# A minibinder against a Streptomyces RICIN domain-containing protein

Target sequence: MSGADVYAYALKNQNTNRCIDDSYGDGLHGVGCNGNAHQKFDFYHQSGDIWALRNQSTGRCIDDSYGDGLHGVGCNGNAHQQWEISYFSDGTSMFRNLSTNRCMDDSYGDGLHAVDCRYNNYQSFYFQ

Starting binder sequence: MTKKEKEKAKEILAEKLAAMEKAGKKVPNEGQMKLILHAALSAKGLSNISEENLERLIEFLKSQ

Predicted starting complex, target first:
Amino acid sequence: MSGADVYAYALKNQNTNRCIDDSYGDGLHGVGCNGNAHQKFDFYHQSGDIWALRNQSTGRCIDDSYGDGLHGVGCNGNAHQQWEISYFSDGTSMFRNLSTNRCMDDSYGDGLHAVDCRYNNYQSFYFQ
Amino acid sequence: MTKKEKEKAKEILAEKLAAMEKAGKKVPNEGQMKLILHAALSAKGLSNISEENLERLIEFLKSQ
């Protein structure tokens, strides 16, 4: 089975310098970047600037809902797993959820979570 | 990719890159650029292009 034709990236937060990581043990969280599959996401194009992101290790998609918050869960193609990417001139991107209208955010105080989009470095991620 | 699909893709990407330049939109990260250009091709029905083939087309267009 080959995934050779998918776009795959780690996402490093501009504020914390942590990478988004998903594992069954720890769930979706920010942790020091290590280059392994727990921190690599396959990007599946939906439409326009909208993408779904599936973790290479867990096979789960990044999902946001008011009930469960930002988390990894089985891929289902709905708006809770659809992310509009904004590309910034400094080489970072912001990820806005189509269902909740919240953005991925990482801080040492609050950890990786979804919150109102503020266009700041807490919500800006480098592709690696 | 067929020859016809490659020529259509070159035209679409050249047009997209020119529009971005005219608008003053700079995207310095090559991974981000690949996603932007993949989306542009998908909008014109060319969604099955591989990352490798997209990279080669981008490199060709930069050499023009």
């Amino acid at each position: 089975m080959s995934g050779a034709d998918v776009y795959a990236y780690a996402l490093k937060n501009q504020n914390t310098n942590r990478c988004i990581d998903d594992s069954y043990g720890d769930g979706l969280h920010g942790v020091g970047c290590n280059g392994n599959a727990h921190q690599k996401f396959d990007f599946y194009h939906q439409s326009g600037d909208i993408w779904a992101l599936r973790n290479q290790s867990t096979g789960r998609c990044i999902d946001d809902s008011y009930g469960d918050g930002l988390h990894g869960v089985g891929c289902n193609g709905n708006a809770h797993q659809q992310w509009e990417i904004s590309y910034f001139s400094d080489g970072t991107s912001m990820f806005r959820n189509l269902s909740t209208n919240r953005c991925m955010d990482d801080s040492y105080g609050d950890g990786l979570h979804a919150v109102d989009c503020r266009y700041n470095n807490y919500q800006s991620f480098y592709f690696q | 990719m067929t020859k016809k699909e490659k020529e259509k893709a070159k035209e679409i990407l050249a047009e997209k890159l020119a529009a971005m330049e005219k608008a003053g939109k700079k995207v310095p990260n090559e991974g981000q650029m690949k996603l932007i250009l993949h989306a542009a091709l998908s909008a014109k029905g060319l969604s099955n292009i591989s990352e490798e083939n997209l990279e080669r087309l981008i490199e060709f267009l930069k050499s023009q």

The target was a RICIN domain-containing protein from an unclassified Streptomyces. Its site combined strand residues, including Y9, F43, H45, W51, Y87, S93 and F127, with loops carrying D5, V6, Y7 and S89. The 64-residue binder laid helix 2 across this largely aromatic surface, supported by the preceding loop and the start of helix 3.

All structures and outcomes here were computed, not measured. Each candidate was made from the template, meaning the best design so far, and compared with it.

## 1. P28R + Q32A + I49L + E51Q

Binder P28 rested on target S89 and G91, while Q32 hydrogen-bonded to target S93 and the T92 backbone. I49 grazed target Y7, and E51 lay against it. The variant showed greatly reduced predicted binding and was discarded.

No reliable complex emerged. Losing the glutamine's hydrogen bonds was a plausible cause, but the substitutions could not be separated.

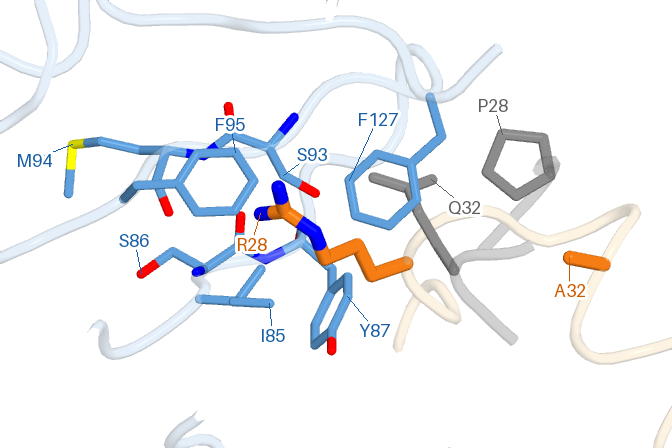
Q32A and P28R overlaid on the template's pose near target Y87, S93 and F127, with old side chains gray, new ones orange and target residues blue. Each close-up shows one of several predicted models, with close polar atoms joined by dashes; some don't hold up in repeat predictions, and the text doesn't count them.

## 2. E51P

Binder E51 began helix 3, against target Y7. In the E51P variant, the predicted association was much stronger than in the template, and this candidate became the new template.

Proline kept that contact and added target D5 and V6. Its rigid ring suits the first turn of a helix and probably fitted this target loop well. Removing a negative charge near D5 may also have helped.

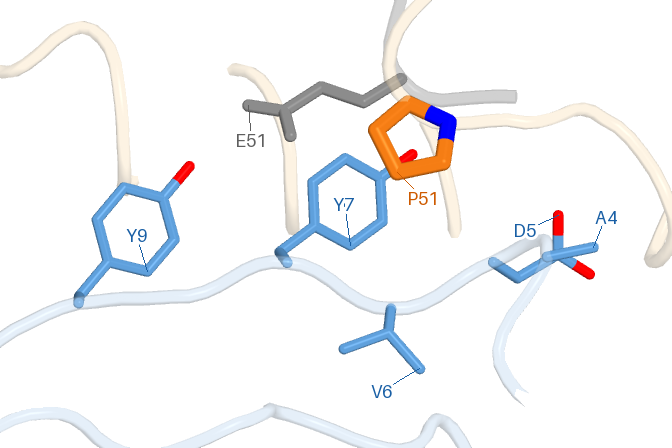
E51P beside target D5, V6 and Y7.

## 3. K26R + N29H + G31P + S50P

Binder N29 touched target G91 and hydrogen-bonded to the F127 backbone, whereas K26, G31 and S50 made only glancing contacts. The predicted consequence was far worse binding.

P31 engaged target Y9 and F127, but H29 and P50 found no steady partner, and binder P28 left target S89 and G91. The losses along the loop may have outweighed the gains.

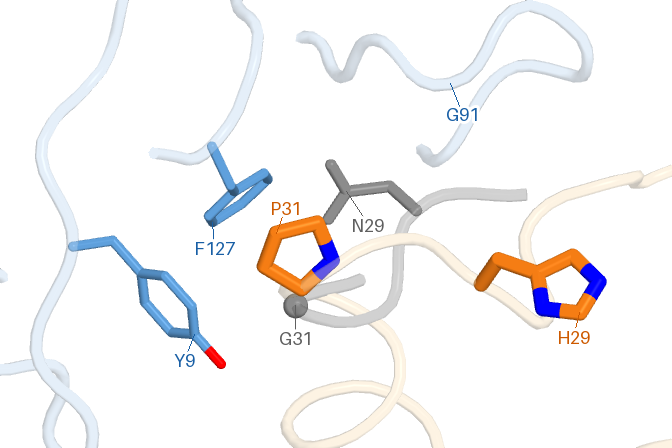
G31P and N29H near target Y9, G91 and F127.

## 4. Q32M + L35F + A39K + L54A

Binder L35 sat among target Y7, F43, W51, Y87 and F127, a helical turn from the hydrogen-bonding Q32. A39 touched target H45, and L54 touched target Y7. In this binder, the substitutions sharply reduced modelled binding.

The candidate could not be placed with confidence. Methionine cannot reproduce glutamine's hydrogen bonds, and phenylalanine may have crowded the leucine's pocket.

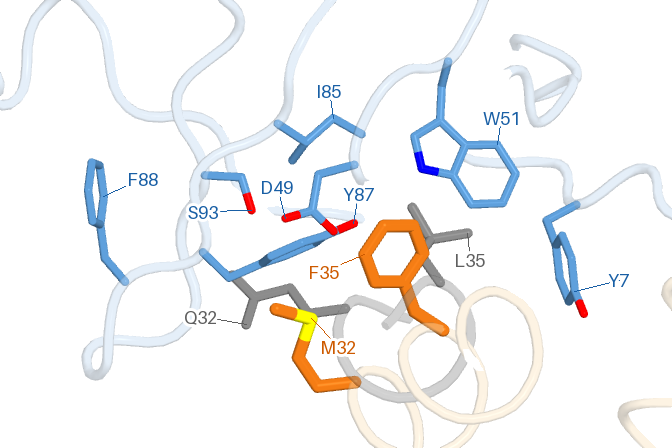
L35F and Q32M overlaid on the template's pose near target Y7, W51, Y87 and S93.

## 5. N29E + L35R + P51D + L54M

Binder N29 bonded to the target F127 backbone, L35 filled the aromatic pocket, and P51 and L54 both met target Y7. Together the substitutions likely disfavored complex formation, by a wide predicted margin.

No dependable arrangement was found. Burying arginine among nonpolar rings and bringing aspartate toward target D5 could both have been costly.

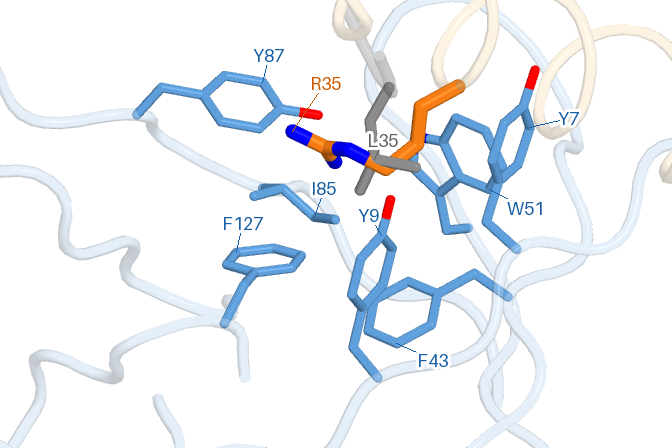
L35R overlaid on the template's pose among target Y7, F43, W51, Y87 and F127.

## 6. Q32I + H38K

Binder Q32 bonded to target T92 and S93. Farther along helix 2, H38 hydrogen-bonded to target Y7 and lay against Y7, H45 and W51. The variant showed much weaker predicted binding.

Its position on the target was uncertain. Isoleucine lacks an amide and lysine lacks a flat ring, so either could have removed needed interactions.

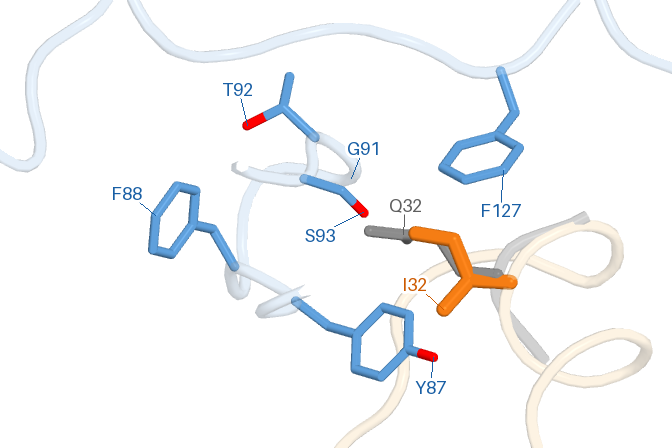
Q32I near target Y87, T92, S93 and F127.

## 7. P28N

Binder P28, in the loop before helix 2, leaned on target S89 and G91. In the P28N variant, the computed association was weaker than in the template, which was retained.

Asparagine hydrogen-bonded to the target S89 backbone. In this setting, that bond apparently did not repay the loss of proline's packing or rigidity.

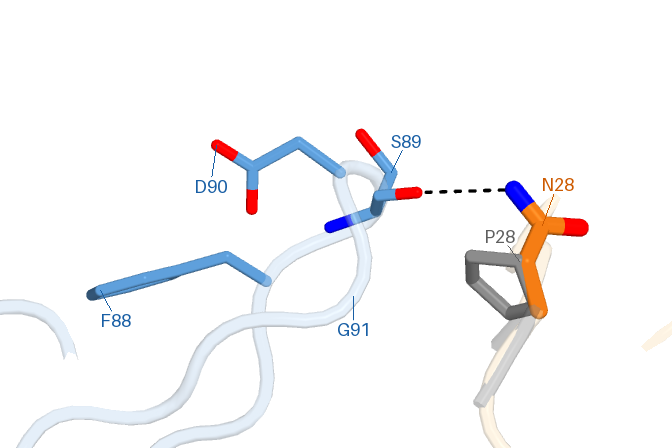
P28N beside target S89 and G91.

## 8. P28N + N29S + G31A + E52D

Binder P28 and N29 both touched target G91, G31 brushed target Y9 and F127, and E52 had no steady partner. The predicted consequence was improved binding, and all four substitutions entered the template.

A31 settled against target Y9 and F127, and N28 bonded to the target S89 backbone. New hydrogen bonds joined binder Q32 to the target F88 backbone and binder S42 to target H45. However, S29 lost the bond to target F127, and D52 lay near the like-charged target D5. Since P28N alone had been unfavorable, its companions presumably supplied or enabled the gain. Alanine's added methyl group was one possible contributor.

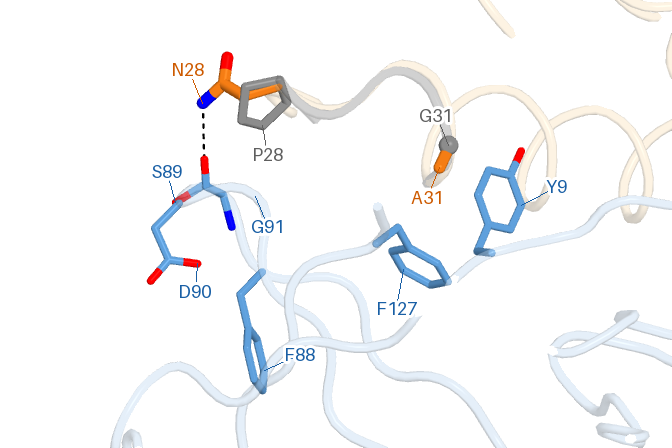
P28N and G31A near target Y9, S89 and F127.

## 9. N28D + L35A + S42P + L54F

Binder N28 and S42 hydrogen-bonded to target S89 and H45, respectively, while L35 occupied the pocket and L54 met target Y7. In this binder, the substitutions greatly reduced expected binding.

No convincing complex was modelled. Alanine probably underfilled the pocket, and proline may have disturbed helix 2.

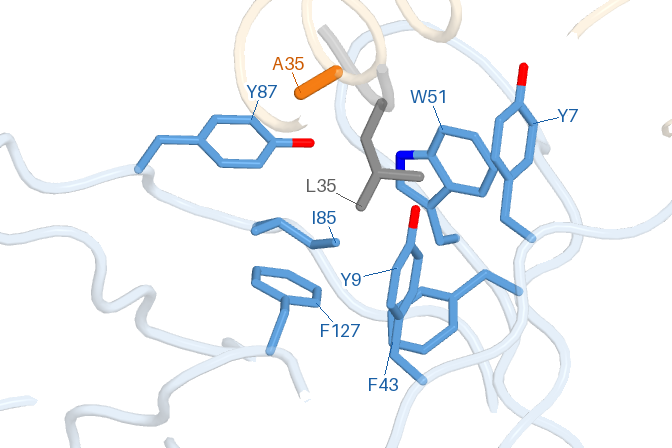
L35A overlaid on the template's pose among target F43, W51, Y87 and F127.

## 10. H38P

Binder H38 contacted target Y7, H45 and W51. H38P was predicted to strongly disfavor complex formation.

This substitution alone left the binder without a reliable placement. Proline removes the histidine's ring and hydrogen bond and also tends to break helices, so lost contacts and distortion were both possible causes.

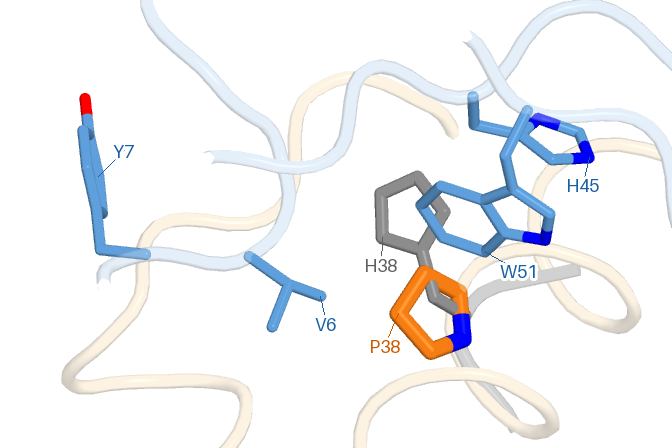
H38P near target Y7, H45 and W51.

## 11. Q32I + H38E

Binder Q32 now bonded to target F88, T92 and S93, and H38 to target Y7. The variant showed far poorer predicted binding.

As in candidate 6, the complex was poorly defined. Both candidates carried Q32I, so neither isolated the effect of charge at binder position 38.

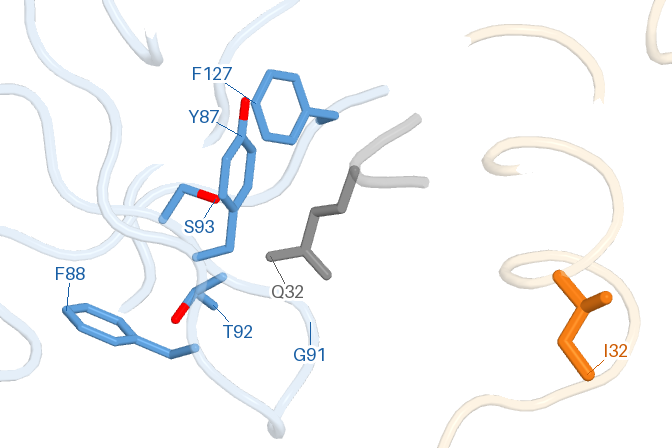
Q32I overlaid on the template's pose near target F88, T92 and S93.

## 12. Q32R

Besides making its hydrogen bonds, binder Q32 fitted against target Y87, G91 and F127. In the Q32R variant, the modelled association was much weaker than in the template.

No trustworthy pose remained. Glutamine both donates and accepts hydrogen bonds, whereas the longer, charged arginine side chain only donates. The site probably required the amide's size and bonding pattern.

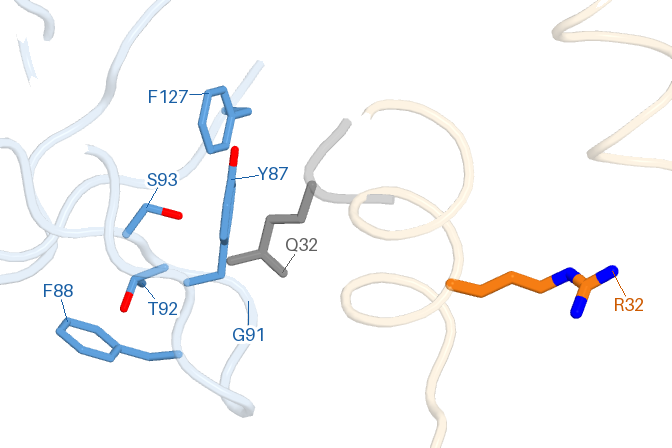
Q32R overlaid on the template's pose near target Y87, T92 and S93.

## 13. L35E

Binder L35 was surrounded by the target's aromatic side chains. The computed consequence of L35E was a large loss of binding.

The binder had no well-defined position. Glutamate is costly to strip of water, and this pocket probably offered little compensation.

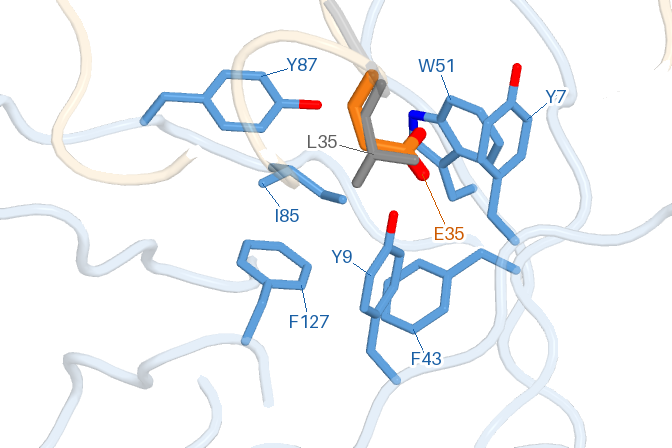
L35E overlaid on the template's pose among target Y7, F43, W51, Y87 and F127.

## 14. L35I + I36E

Binder L35 filled the pocket, with I36 alongside on target Y87. In this binder, the pair severely reduced predicted binding.

The interface could not be modelled reliably. Isoleucine branches closer to the backbone than leucine and may have fitted poorly, but the new charge at position 36 could equally have been responsible.

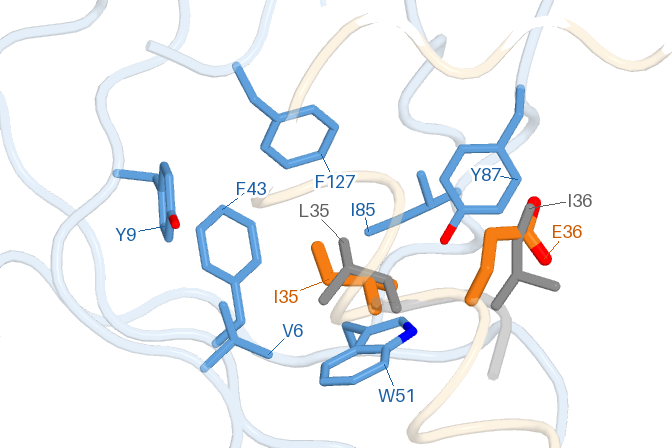
L35I and I36E near target W51, Y87 and F127.

## 15. P51W

Binder P51 nestled against target D5, V6 and Y7. P51W likely disfavored complex formation, and the predicted loss was large.

The tryptophan touched target D5 and Y7, and its backbone hydrogen-bonded to D5. It missed target V6, however, and binder K34 left target Y7. A bulky ring apparently could not replace proline's compact fit.

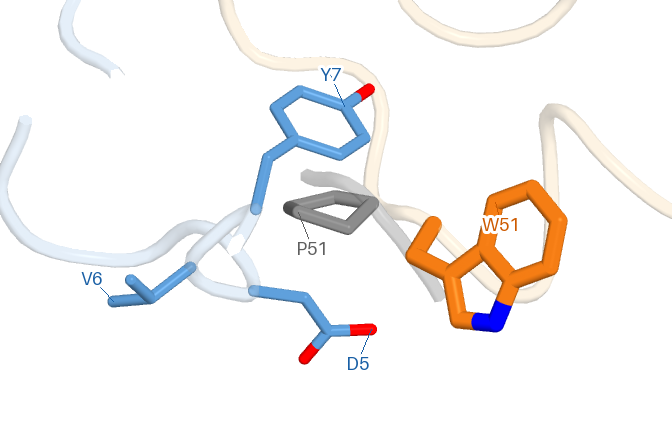
P51W beside target D5, V6 and Y7.

## 16. K34R + A39P

In helix 2, binder K34 touched target Y7 and A39 touched target H45. The variant showed sharply reduced computed binding.

Both contacts survived, and P39 also reached target G48. Yet binder S42 lost its bond to target H45, and P51 withdrew from target D5 and V6. Proline within the helix may have shifted the surrounding interface.

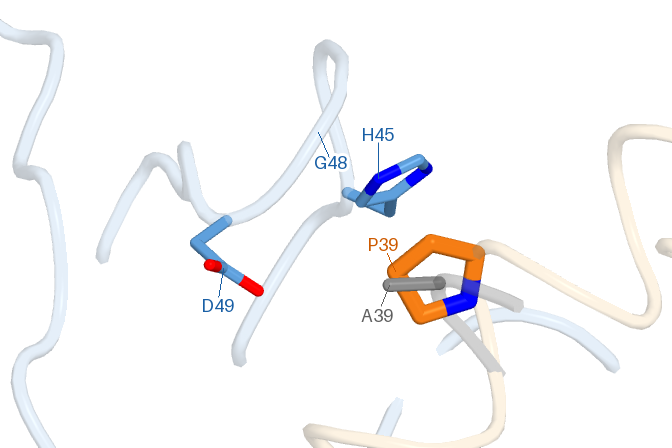
A39P near target H45, G48 and D49.

## 17. N28P + A31K + H38R + P51E

Binder N28 bonded to target S89, A31 met target Y9 and F127, and H38 and P51 both contacted target Y7. In this variant, the predicted association was far weaker than in the template.

K31 gained target Q128, but P28 disengaged and E51 only skimmed target D5. R38 turned to target D5 and V6, abandoning the histidine's aromatic partners, while binder K34 and L35 lost target Y7. The retreat from Y7 plausibly explained much of the decline.

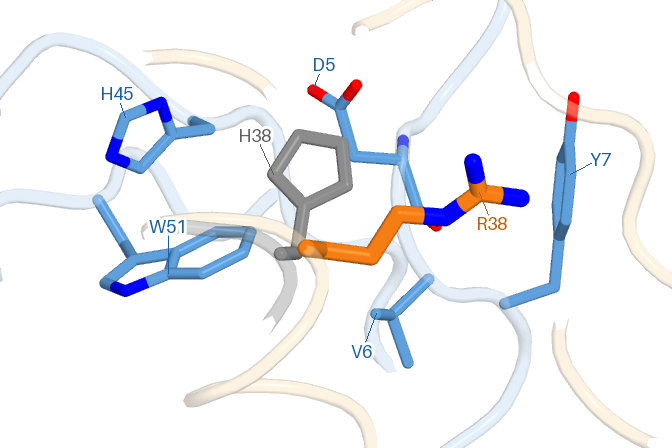
H38R near target D5, V6, Y7, H45 and W51.

## 18. S42A + D52R

Binder S42 hydrogen-bonded to target H45, and D52, in helix 3, lay near the acidic target D5. The predicted consequence was better binding, and both substitutions entered the template.

R52 hydrogen-bonded to target D5 through its own backbone, while A42 only grazed target H45. Relief of charge repulsion was a reasonable explanation, although alanine's preference for helices may also have contributed.

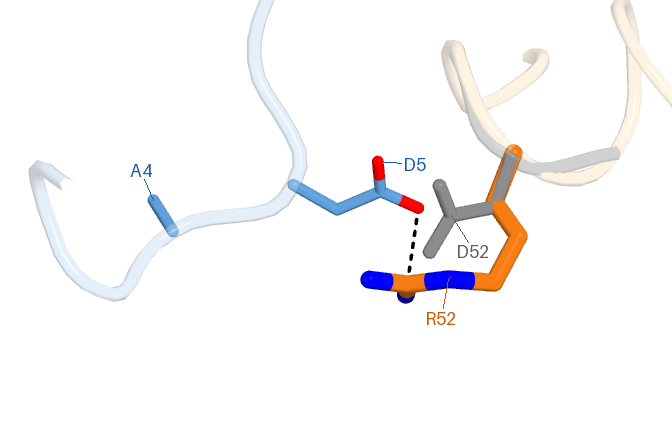
D52R beside target A4 and D5.

## 19. K26H + L35V + H38V + A39R

Binder K26 lightly touched target S89, L35 and H38 shared target Y7 and W51, and A39 met target H45. In this binder, the substitutions greatly reduced predicted binding.

No credible pose resulted. The smaller valines probably covered the aromatic surface poorly, though the other substitutions could also have mattered.

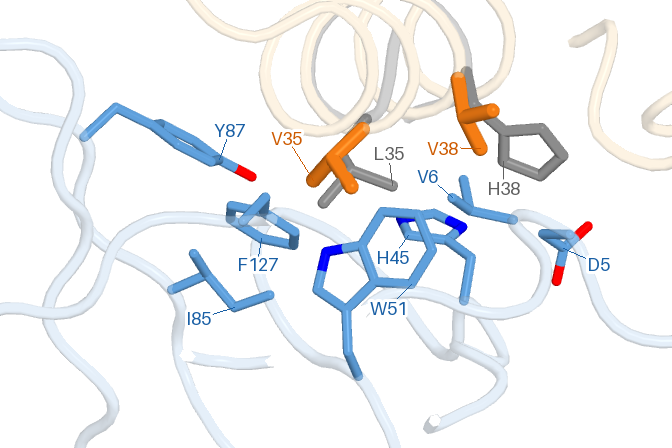
L35V and H38V overlaid on the template's pose near target H45, W51, Y87 and F127.

## The final design and what the target favored

Candidate 18 was the best overall, with far better predicted binding than the starting design and a confidently modelled interface. It carried P28N + N29S + G31A + S42A + E51P + E52R.

Final binder sequence: MTKKEKEKAKEILAEKLAAMEKAGKKVNSEAQMKLILHAALAAKGLSNISPRNLERLIEFLKSQ

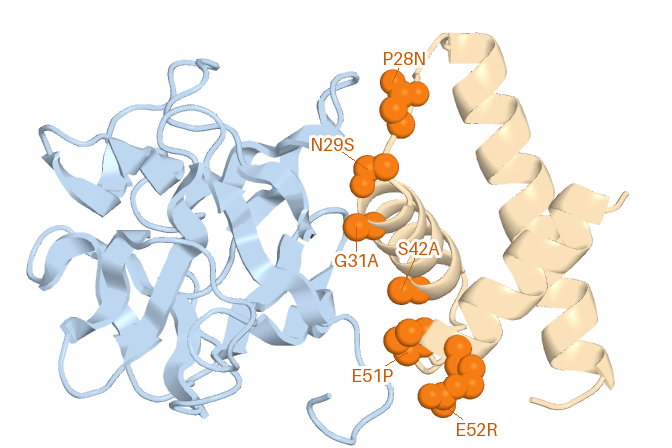
The final complex, with the target pale blue, the binder pale orange and side chains that differ from the start as orange spheres.

The predictions favored a core on binder helix 2: glutamine at 32 to hydrogen-bond with target F88, T92 and S93, leucine at 35 to fill the aromatic pocket, and histidine at 38 against target Y7, H45 and W51. Every candidate that altered one of these fared far worse. Binder K34, I36, A39 and L54 provided the surrounding packing.

Predicted gains came at the edges, most clearly from proline at binder position 51. Asparagine at 28, small side chains at 29, 31 and 42, and arginine at 52 were favored only as parts of combinations. The predictions argued against charge in the leucine pocket, a bulky residue at 51 and proline within helix 2, and more tentatively against acidic side chains near target D5.